# Mutating a minibinder against a Phascolarctobacterium sensory transduction regulator

The target was a sensory transduction regulator from Phascolarctobacterium.

Target sequence: MAEEIKDTEVKEETAEVTAAAEKAEETLAMKKLTALKEFADAHEISGLQYLQINEANLLVNTRLLVEGQTLPLFIVVNNSVYTYLQAHLVTLTEEKKAATLSYLNELNNEFNMLKYSINPQGNVILTFSIPAGDDKFDPALVFALVDQLKAHLDTHYSALMEKIWSK

Starting binder sequence: MSEDDPAAKEALRRLKELLARAERLAERRKGDEEVEAAYVEIMRGVIFDQAAIPPIASEEKAREAVERTERVIDEFEERIRRLQ

The predicted pose of the binder on its target:
Amino acid sequence: MAEEIKDTEVKEETAEVTAAAEKAEETLAMKKLTALKEFADAHEISGLQYLQINEANLLVNTRLLVEGQTLPLFIVVNNSVYTYLQAHLVTLTEEKKAATLSYLNELNNEFNMLKYSINPQGNVILTFSIPAGDDKFDPALVFALVDQLKAHLDTHYSALMEKIWSK
Amino acid sequence: MSEDDPAAKEALRRLKELLARAERLAERRKGDEEVEAAYVEIMRGVIFDQAAIPPIASEEKAREAVERTERVIDEFEERIRRLQ
């Protein structure tokens, strides 16, 4: 039986559309995702789920182990010169939002390469922005910065949780 | 007996339905950069909730996740309606 590899959720189109897509070239988002997948496979990096939100917005979904917690991590892949790392740290109650925002602003003033924020669902998110164009995208750098994000959280996560839940 | 909490399974199913609703709303305003950006952010937040729910610890937490998401999408829909 020939190995029928089911592609990801990328739609299969008619031969005419497929030929036009090949002529128009692969998008930057797809090139970045392919590079990440090839690097991960080559370096035996496991536990990655590849997701497509829409044609221009792709994700790598994985986990970070921080202080015994398994935190969700996205690698946000799009057509811009930026690739983002986003870690979900905690979900807030409405009662905690105002005090937490004030503390997150203090952290944002302290760290230049990181952004703490609260998304519409009330999740505290830590974002690391990685600039690179399509000729300069380096998947090794992306995964090295995942390690740096983990190291940052290994240092600061407990203090953040203590600040959020004290009182 | 059941290996997964039925409330967790129901919450994940409801979150998937809410994502589909948000997608349909965003499609009505395809090309509007503000609407598209809001949709992508909602999508990421819901996917975070789905991924951050290794088995939901309680039925109450599962219900709360669904309710938060629904409110966000209700506000998104109203915002789109006002753009008309």

Every structure and outcome here was a computed view of the interface, and none was measured in a lab.

## Round 1: Positions 48 and 51

With binder phenylalanine 48 changed to aspartate and alanine 51 to proline, the variant was predicted to bind more weakly than the starting design, which remained the template for further mutations.

Both positions lay in the binder's second helix. Phe48 had nestled among target Pro72, Phe74, Gln86, Ala87, His88 and Ile125, while Ala51 touched target Pro72 and made a backbone hydrogen bond to Arg63. The variant could not be placed reliably. Burying a charge and putting proline in a helix were both plausible causes.

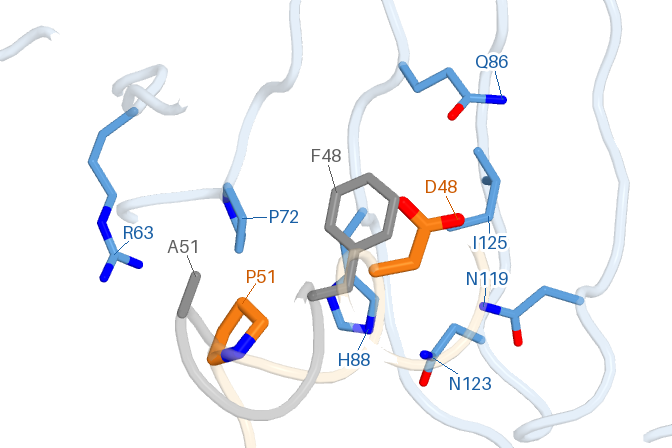
Phenylalanine 48 to aspartate and alanine 51 to proline, overlaid on the template's pose, with old side chains gray, new ones orange, and target residues including Arg63, Pro72 and His88 blue. Dashes in these pictures mark polar contacts in a single prediction; only those that persist from model to model count as bonds in the text.

## Round 2: Position 43

Computed against the template, methionine 43 to tryptophan was about flat for binding and was not kept.

In helix 2, Met43 had rested on target Ile53, and the larger indole also reached Leu51 and Leu59. The binder shifted, gaining contacts with target Pro72, Phe74 and His88, but its Phe48 left target Gln86 and Ile125, and its Asp49 lost a hydrogen bond to target Asn123. The gains and losses probably cancelled.

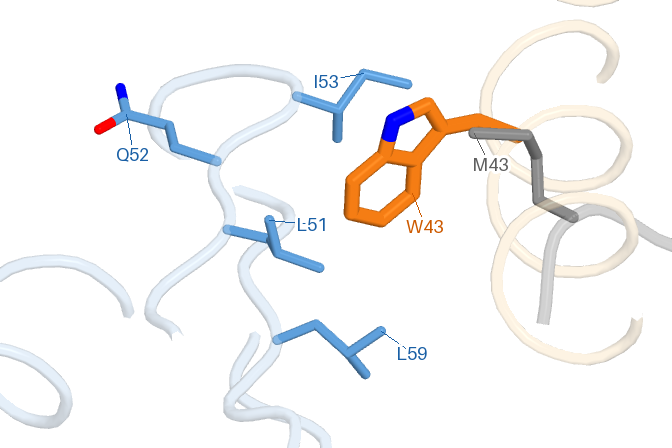
Methionine 43 to tryptophan, beside target Leu51, Ile53 and Leu59.

## Round 3: Position 44

Arginine 44 to leucine was expected to strengthen the complex, and this variant became the template.

Arg44, in helix 2, had lain across target Leu59 and Val76 and hydrogen bonded to Gln86. Leucine gave up that bond and settled against Leu59 and Phe74, while a shift in pose let binder Glu36 hydrogen bond to target Asn57. These target strands presented a greasy surface, which presumably suited a compact hydrocarbon better than a long, charged side chain.

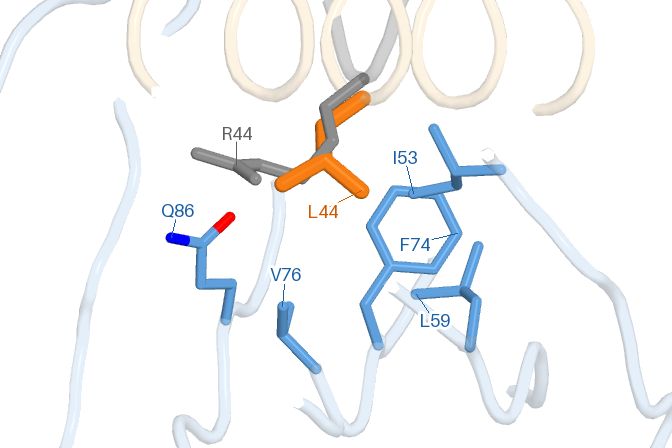
Arginine 44 to leucine, with target Leu59, Phe74, Val76 and Gln86.

## Round 4: Positions 47 and 51

For isoleucine 47 to leucine with alanine 51 to phenylalanine, the predicted verdict was stabilizing for binding. Both helix 2 mutations joined Leu44 in the template.

The pose moved, but Leu47 leaned on target Phe74 as isoleucine had. Where Ala51 had touched only target Pro72, Phe51 spread over Leu51, Asn61, Arg63, Pro72 and Phe74 of the target and made a backbone hydrogen bond to Arg63. The ring may have filled unused space, although neither mutation was tested alone.

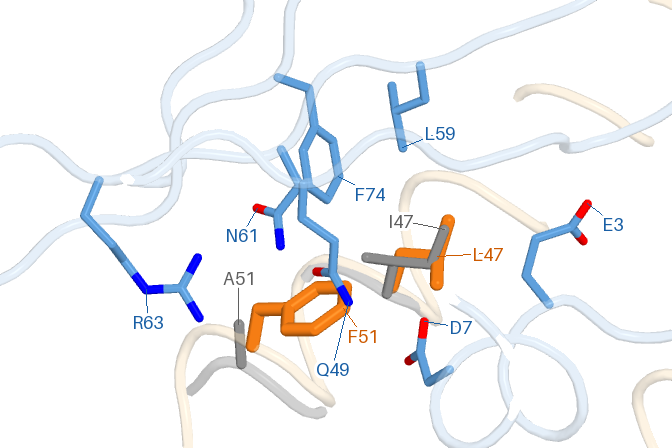
Alanine 51 to phenylalanine and isoleucine 47 to leucine, near target Leu59, Asn61, Arg63 and Phe74.

## Round 5: Positions 15, 36, 44 and 51

With leucine 15 changed to lysine, glutamate 36 to asparagine, leucine 44 to phenylalanine and phenylalanine 51 to glutamate, binding was predicted to be poorer. The template stood.

Position 15, in helix 1, had no lasting target contact either way, and position 36 traded a hydrogen bond to target Asn57 for one to Asn54. Leu44 had by now been touching target Ile53, Leu59, Phe74 and Val76, whereas Phe44 kept only Leu59 and Val76. Glu51 formed a salt bridge with target Arg63 and a hydrogen bond to Asn61, but lost target Leu51 and Phe74. The new polar contacts apparently could not repay the lost hydrophobic packing.

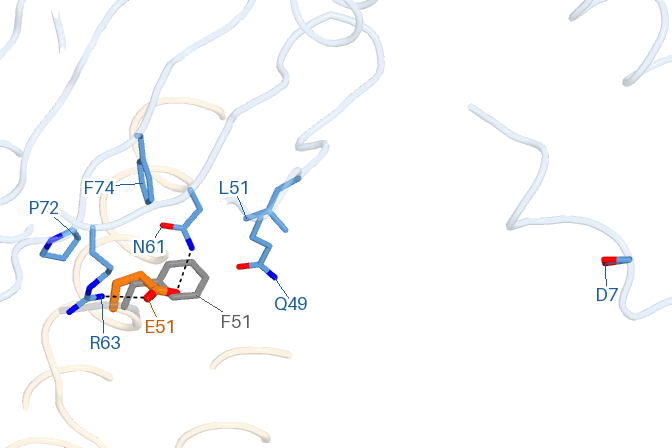
Phenylalanine 51 to glutamate, among target Leu51, Asn61, Arg63, Pro72 and Phe74.

## Round 6: Position 23

The glutamate 23 to leucine variant was predicted to bind about as well as the template and was set aside.

Neither side chain at this helix 1 position engaged the target steadily, which probably explained the result. Binder Phe51 lost its packing against target Arg63 at no evident cost.

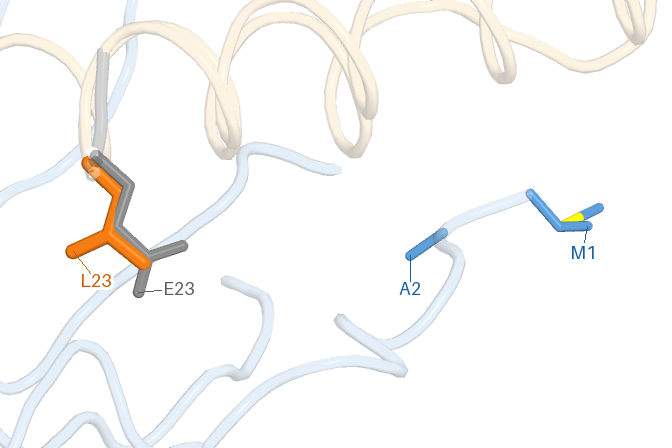
Glutamate 23 to leucine, with target Met1 and Ala2.

## Round 7: Position 49

Aspartate 49 to asparagine was computed to be negative for binding relative to the template and was dropped.

Asp49, in helix 2, had only grazed target Thr91, Gln121 and Asn123. Asn49 brushed Gln121 alone, and the pose shifted. Since the two residues are nearly the same shape, the charge may have mattered, but such faint contacts did not explain the loss.

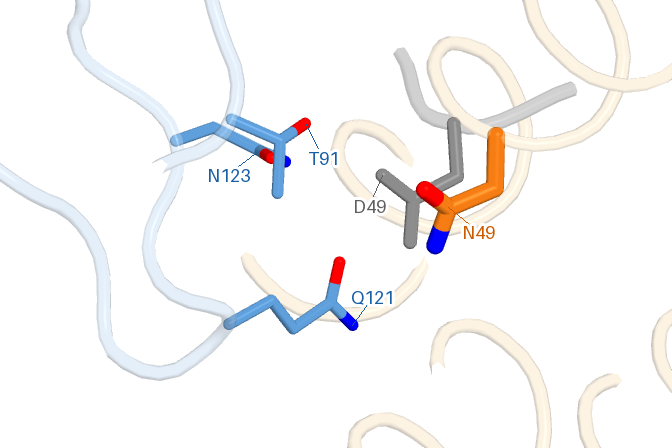
Aspartate 49 to asparagine, near target Thr91, Gln121 and Asn123.

## Round 8: Positions 16 and 23

Lysine 16 to arginine with glutamate 23 to phenylalanine was expected to leave the complex about as stable as before. Neither was retained.

On helix 1, Arg16 lost the contact that lysine had made with target Ile5, while Phe23 found a new one with target Met1. This looked like an even trade at the target's N terminus.

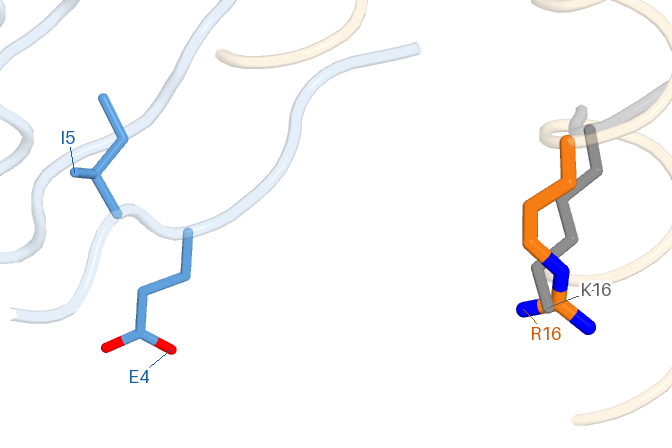
Lysine 16 to arginine, beside target Glu4 and Ile5.

## Round 9: Positions 12, 19, 40 and 51

The mutations were leucine 12 to tyrosine, leucine 19 to valine, valine 40 to alanine and phenylalanine 51 to proline. The modelled verdict was strongly destabilizing for binding, so the template stayed.

In helix 1, Leu12 had skimmed target Glu4 and Leu19 had touched target Ala2. In helix 2, Val40 had sat against target Ile53 and Asn57. No dependable binding pose emerged for the variant. Trimming Val40 and removing the Phe51 ring probably cost packing, and proline may also have distorted the helix.

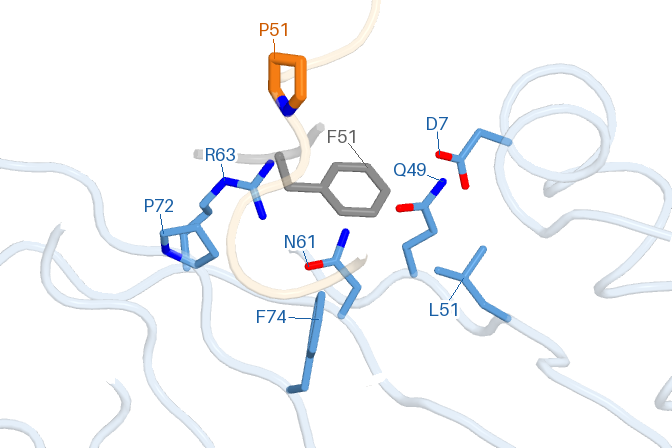
Phenylalanine 51 to proline, overlaid on the template's pose, with target Asn61, Arg63, Pro72 and Phe74.

## Round 10: Position 47

With leucine 47 changed to aspartate, binding was predicted to be far poorer, and the template kept its leucine.

Leu47 had lain against target Phe74, and with aspartate there the binder had no convincing placement. Isoleucine and leucine had both been accommodated, so the likely problem was the cost of stripping water from a carboxylate against an aromatic, nonpolar surface.

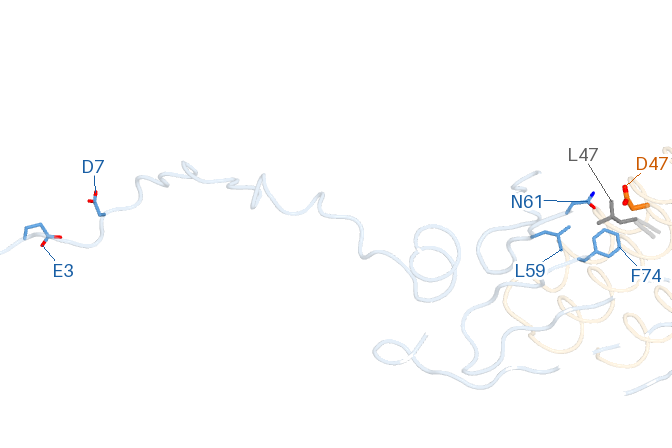
Leucine 47 to aspartate, with target Leu59, Asn61 and Phe74.

## Round 11: Positions 40, 44, 47 and 51

The variant combining valine 40 to tyrosine, leucine 44 to valine, leucine 47 to alanine and phenylalanine 51 to threonine was modelled as binding more weakly than the template and was discarded.

In a shifted pose, Tyr40 met target Val76 and Tyr84 in place of Ile53 and Asn57, and Val44 scarcely reached the strands. Ala47 and Thr51 both touched target Phe74, and Thr51 kept the backbone bond to target Arg63, but the ring's broad coverage was gone. Shrinking these side chains probably loosened the fit, despite new contacts from binder Tyr39, Met43 and Arg68.

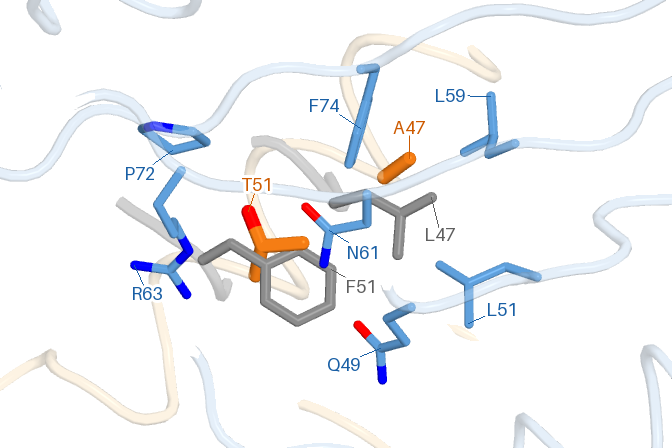
Phenylalanine 51 to threonine and leucine 47 to alanine, near target Leu59, Arg63, Pro72 and Phe74.

## Round 12: Positions 30, 45, 46 and 51

Lysine 30 to proline, glycine 45 to leucine, valine 46 to leucine and phenylalanine 51 to glutamine were together computed to be strongly negative for binding. The template was unchanged.

Lys30, in a loop, had no steady partner. In helix 2, Gly45 had lightly touched target Asn119, Gln121 and Asn123, and Val46 had just reached Gln121. The variant's position on the target was uncertain. Loss of the Phe51 ring, crowding at position 45 or a stiffened loop could each have contributed.

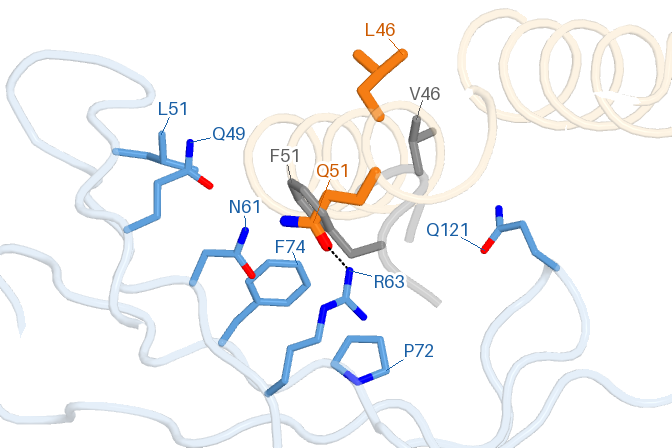
Phenylalanine 51 to glutamine and valine 46 to leucine, with target Arg63, Pro72, Phe74 and Gln121.

## Round 13: Positions 39, 41, 55 and 69

Tyrosine 39 to histidine, glutamate 41 to aspartate, proline 55 to glutamate and threonine 69 to valine were together expected to strengthen the complex greatly. All four entered the template.

Tyr39 had only skimmed target Ile53 and Asn54, whereas His39 packed against the former and hydrogen bonded to the latter. Val69, in helix 3, gained a contact with target Gln121 that threonine had lacked. Asp41 lost glutamate's contact with target Pro120. Binder position 55 had no steady contact either way, though removing proline may have steadied helix 2.

The binder also shifted, bringing its Glu36 against target Asn54 and near the like charge of target Glu55, while its Leu44 left target Ile53 and Val76. With so much changing, no single mutation could be credited.

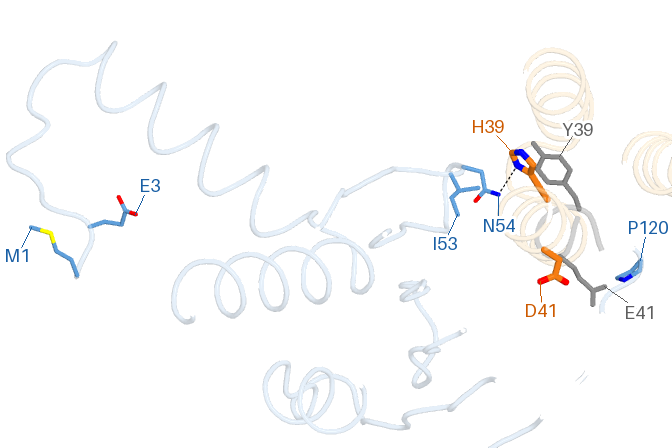
Tyrosine 39 to histidine and glutamate 41 to aspartate, with target Ile53, Asn54 and Pro120.

## Round 14: Position 46

For valine 46 to isoleucine, the predicted verdict was roughly neutral for binding, and the template kept valine.

Both side chains merely brushed target Gln121 from helix 2, so the extra carbon presumably had little to pack against.

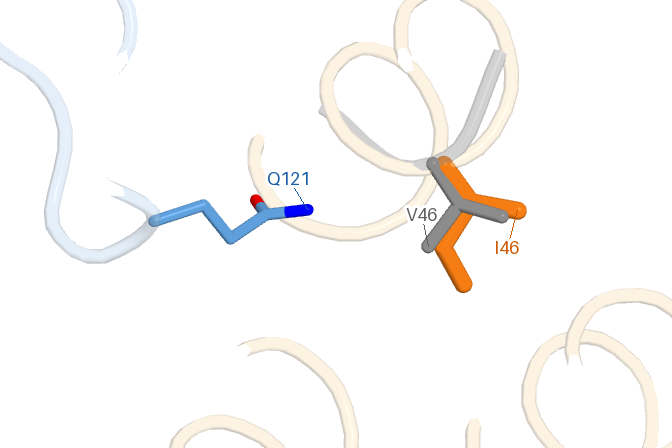
Valine 46 to isoleucine, beside target Gln121.

## Round 15: Positions 30, 39, 47 and 51

With lysine 30 changed to proline, histidine 39 to phenylalanine, leucine 47 to aspartate and phenylalanine 51 to alanine, binding was expected to be far poorer. None was carried forward.

In the template, Lys30 rested on target Glu55, His39 bonded to target Asn54, Leu47 met target Phe74, and Phe51 covered target Arg63, Thr70 and Pro72. The variant had no trustworthy pose. Asp47 alone had been very damaging in round 10 and may have sufficed here, although losing histidine's hydrogen bond and the Phe51 ring could have added to it.

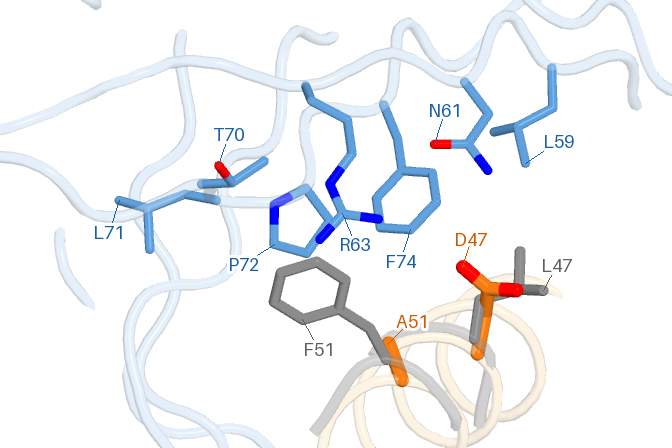
Phenylalanine 51 to alanine and leucine 47 to aspartate, near target Arg63, Thr70, Pro72 and Phe74.

## The final design and what the target wanted

The best design came from round 13 and was predicted to bind far better than the start, with a confidently modelled interface. Its new residues were His39, Asp41, Leu44, Leu47, Phe51, Glu55 and Val69.

Final binder sequence: MSEDDPAAKEALRRLKELLARAERLAERRKGDEEVEAAHVDIMLGVLFDQFAIPEIASEEKAREAVERVERVIDEFEERIRRLQ

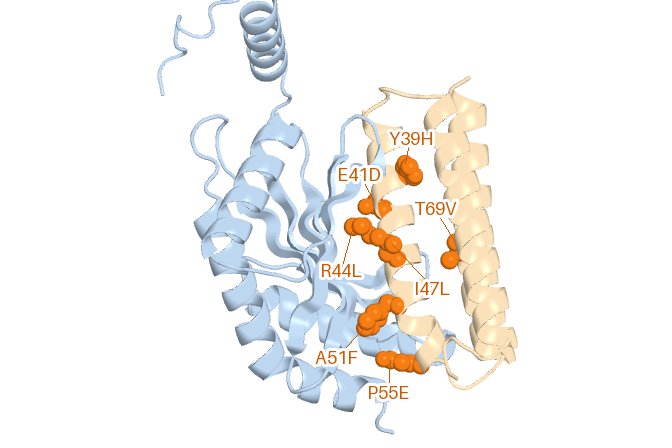
The final complex, with the target pale blue, the binder pale orange and side chains that differ from the start as orange spheres.

The predictions favored a hydrophobic face on binder helix 2, laid across the target's strands. Val40 and Met43 covered target Ile53, leucine at 44 met target Leu59 and Phe74, and an aliphatic residue at 47 also rested on Phe74. Aromatic rings suited positions 48 and 51, around target Pro72, although neither position was mutated alone.

Around that core, the favored design had hydrogen bonds from binder Glu36 and His39 to target Asn54, from binder Asp49 to target Asn123, and from binder Arg68 to the backbone of target Gln121. Small nonpolar residues on helix 3, Val69 and Val72, met the target's Pro120 and Gln121 loop.

The predictions argued most directly against aspartate at 47 and, less severely, asparagine at 49. They also disfavored combinations that shrank the hydrophobic face or put charge or proline into it. Extra bulk at 43, isoleucine at 46 and mutations at 16 and 23 brought no predicted gain.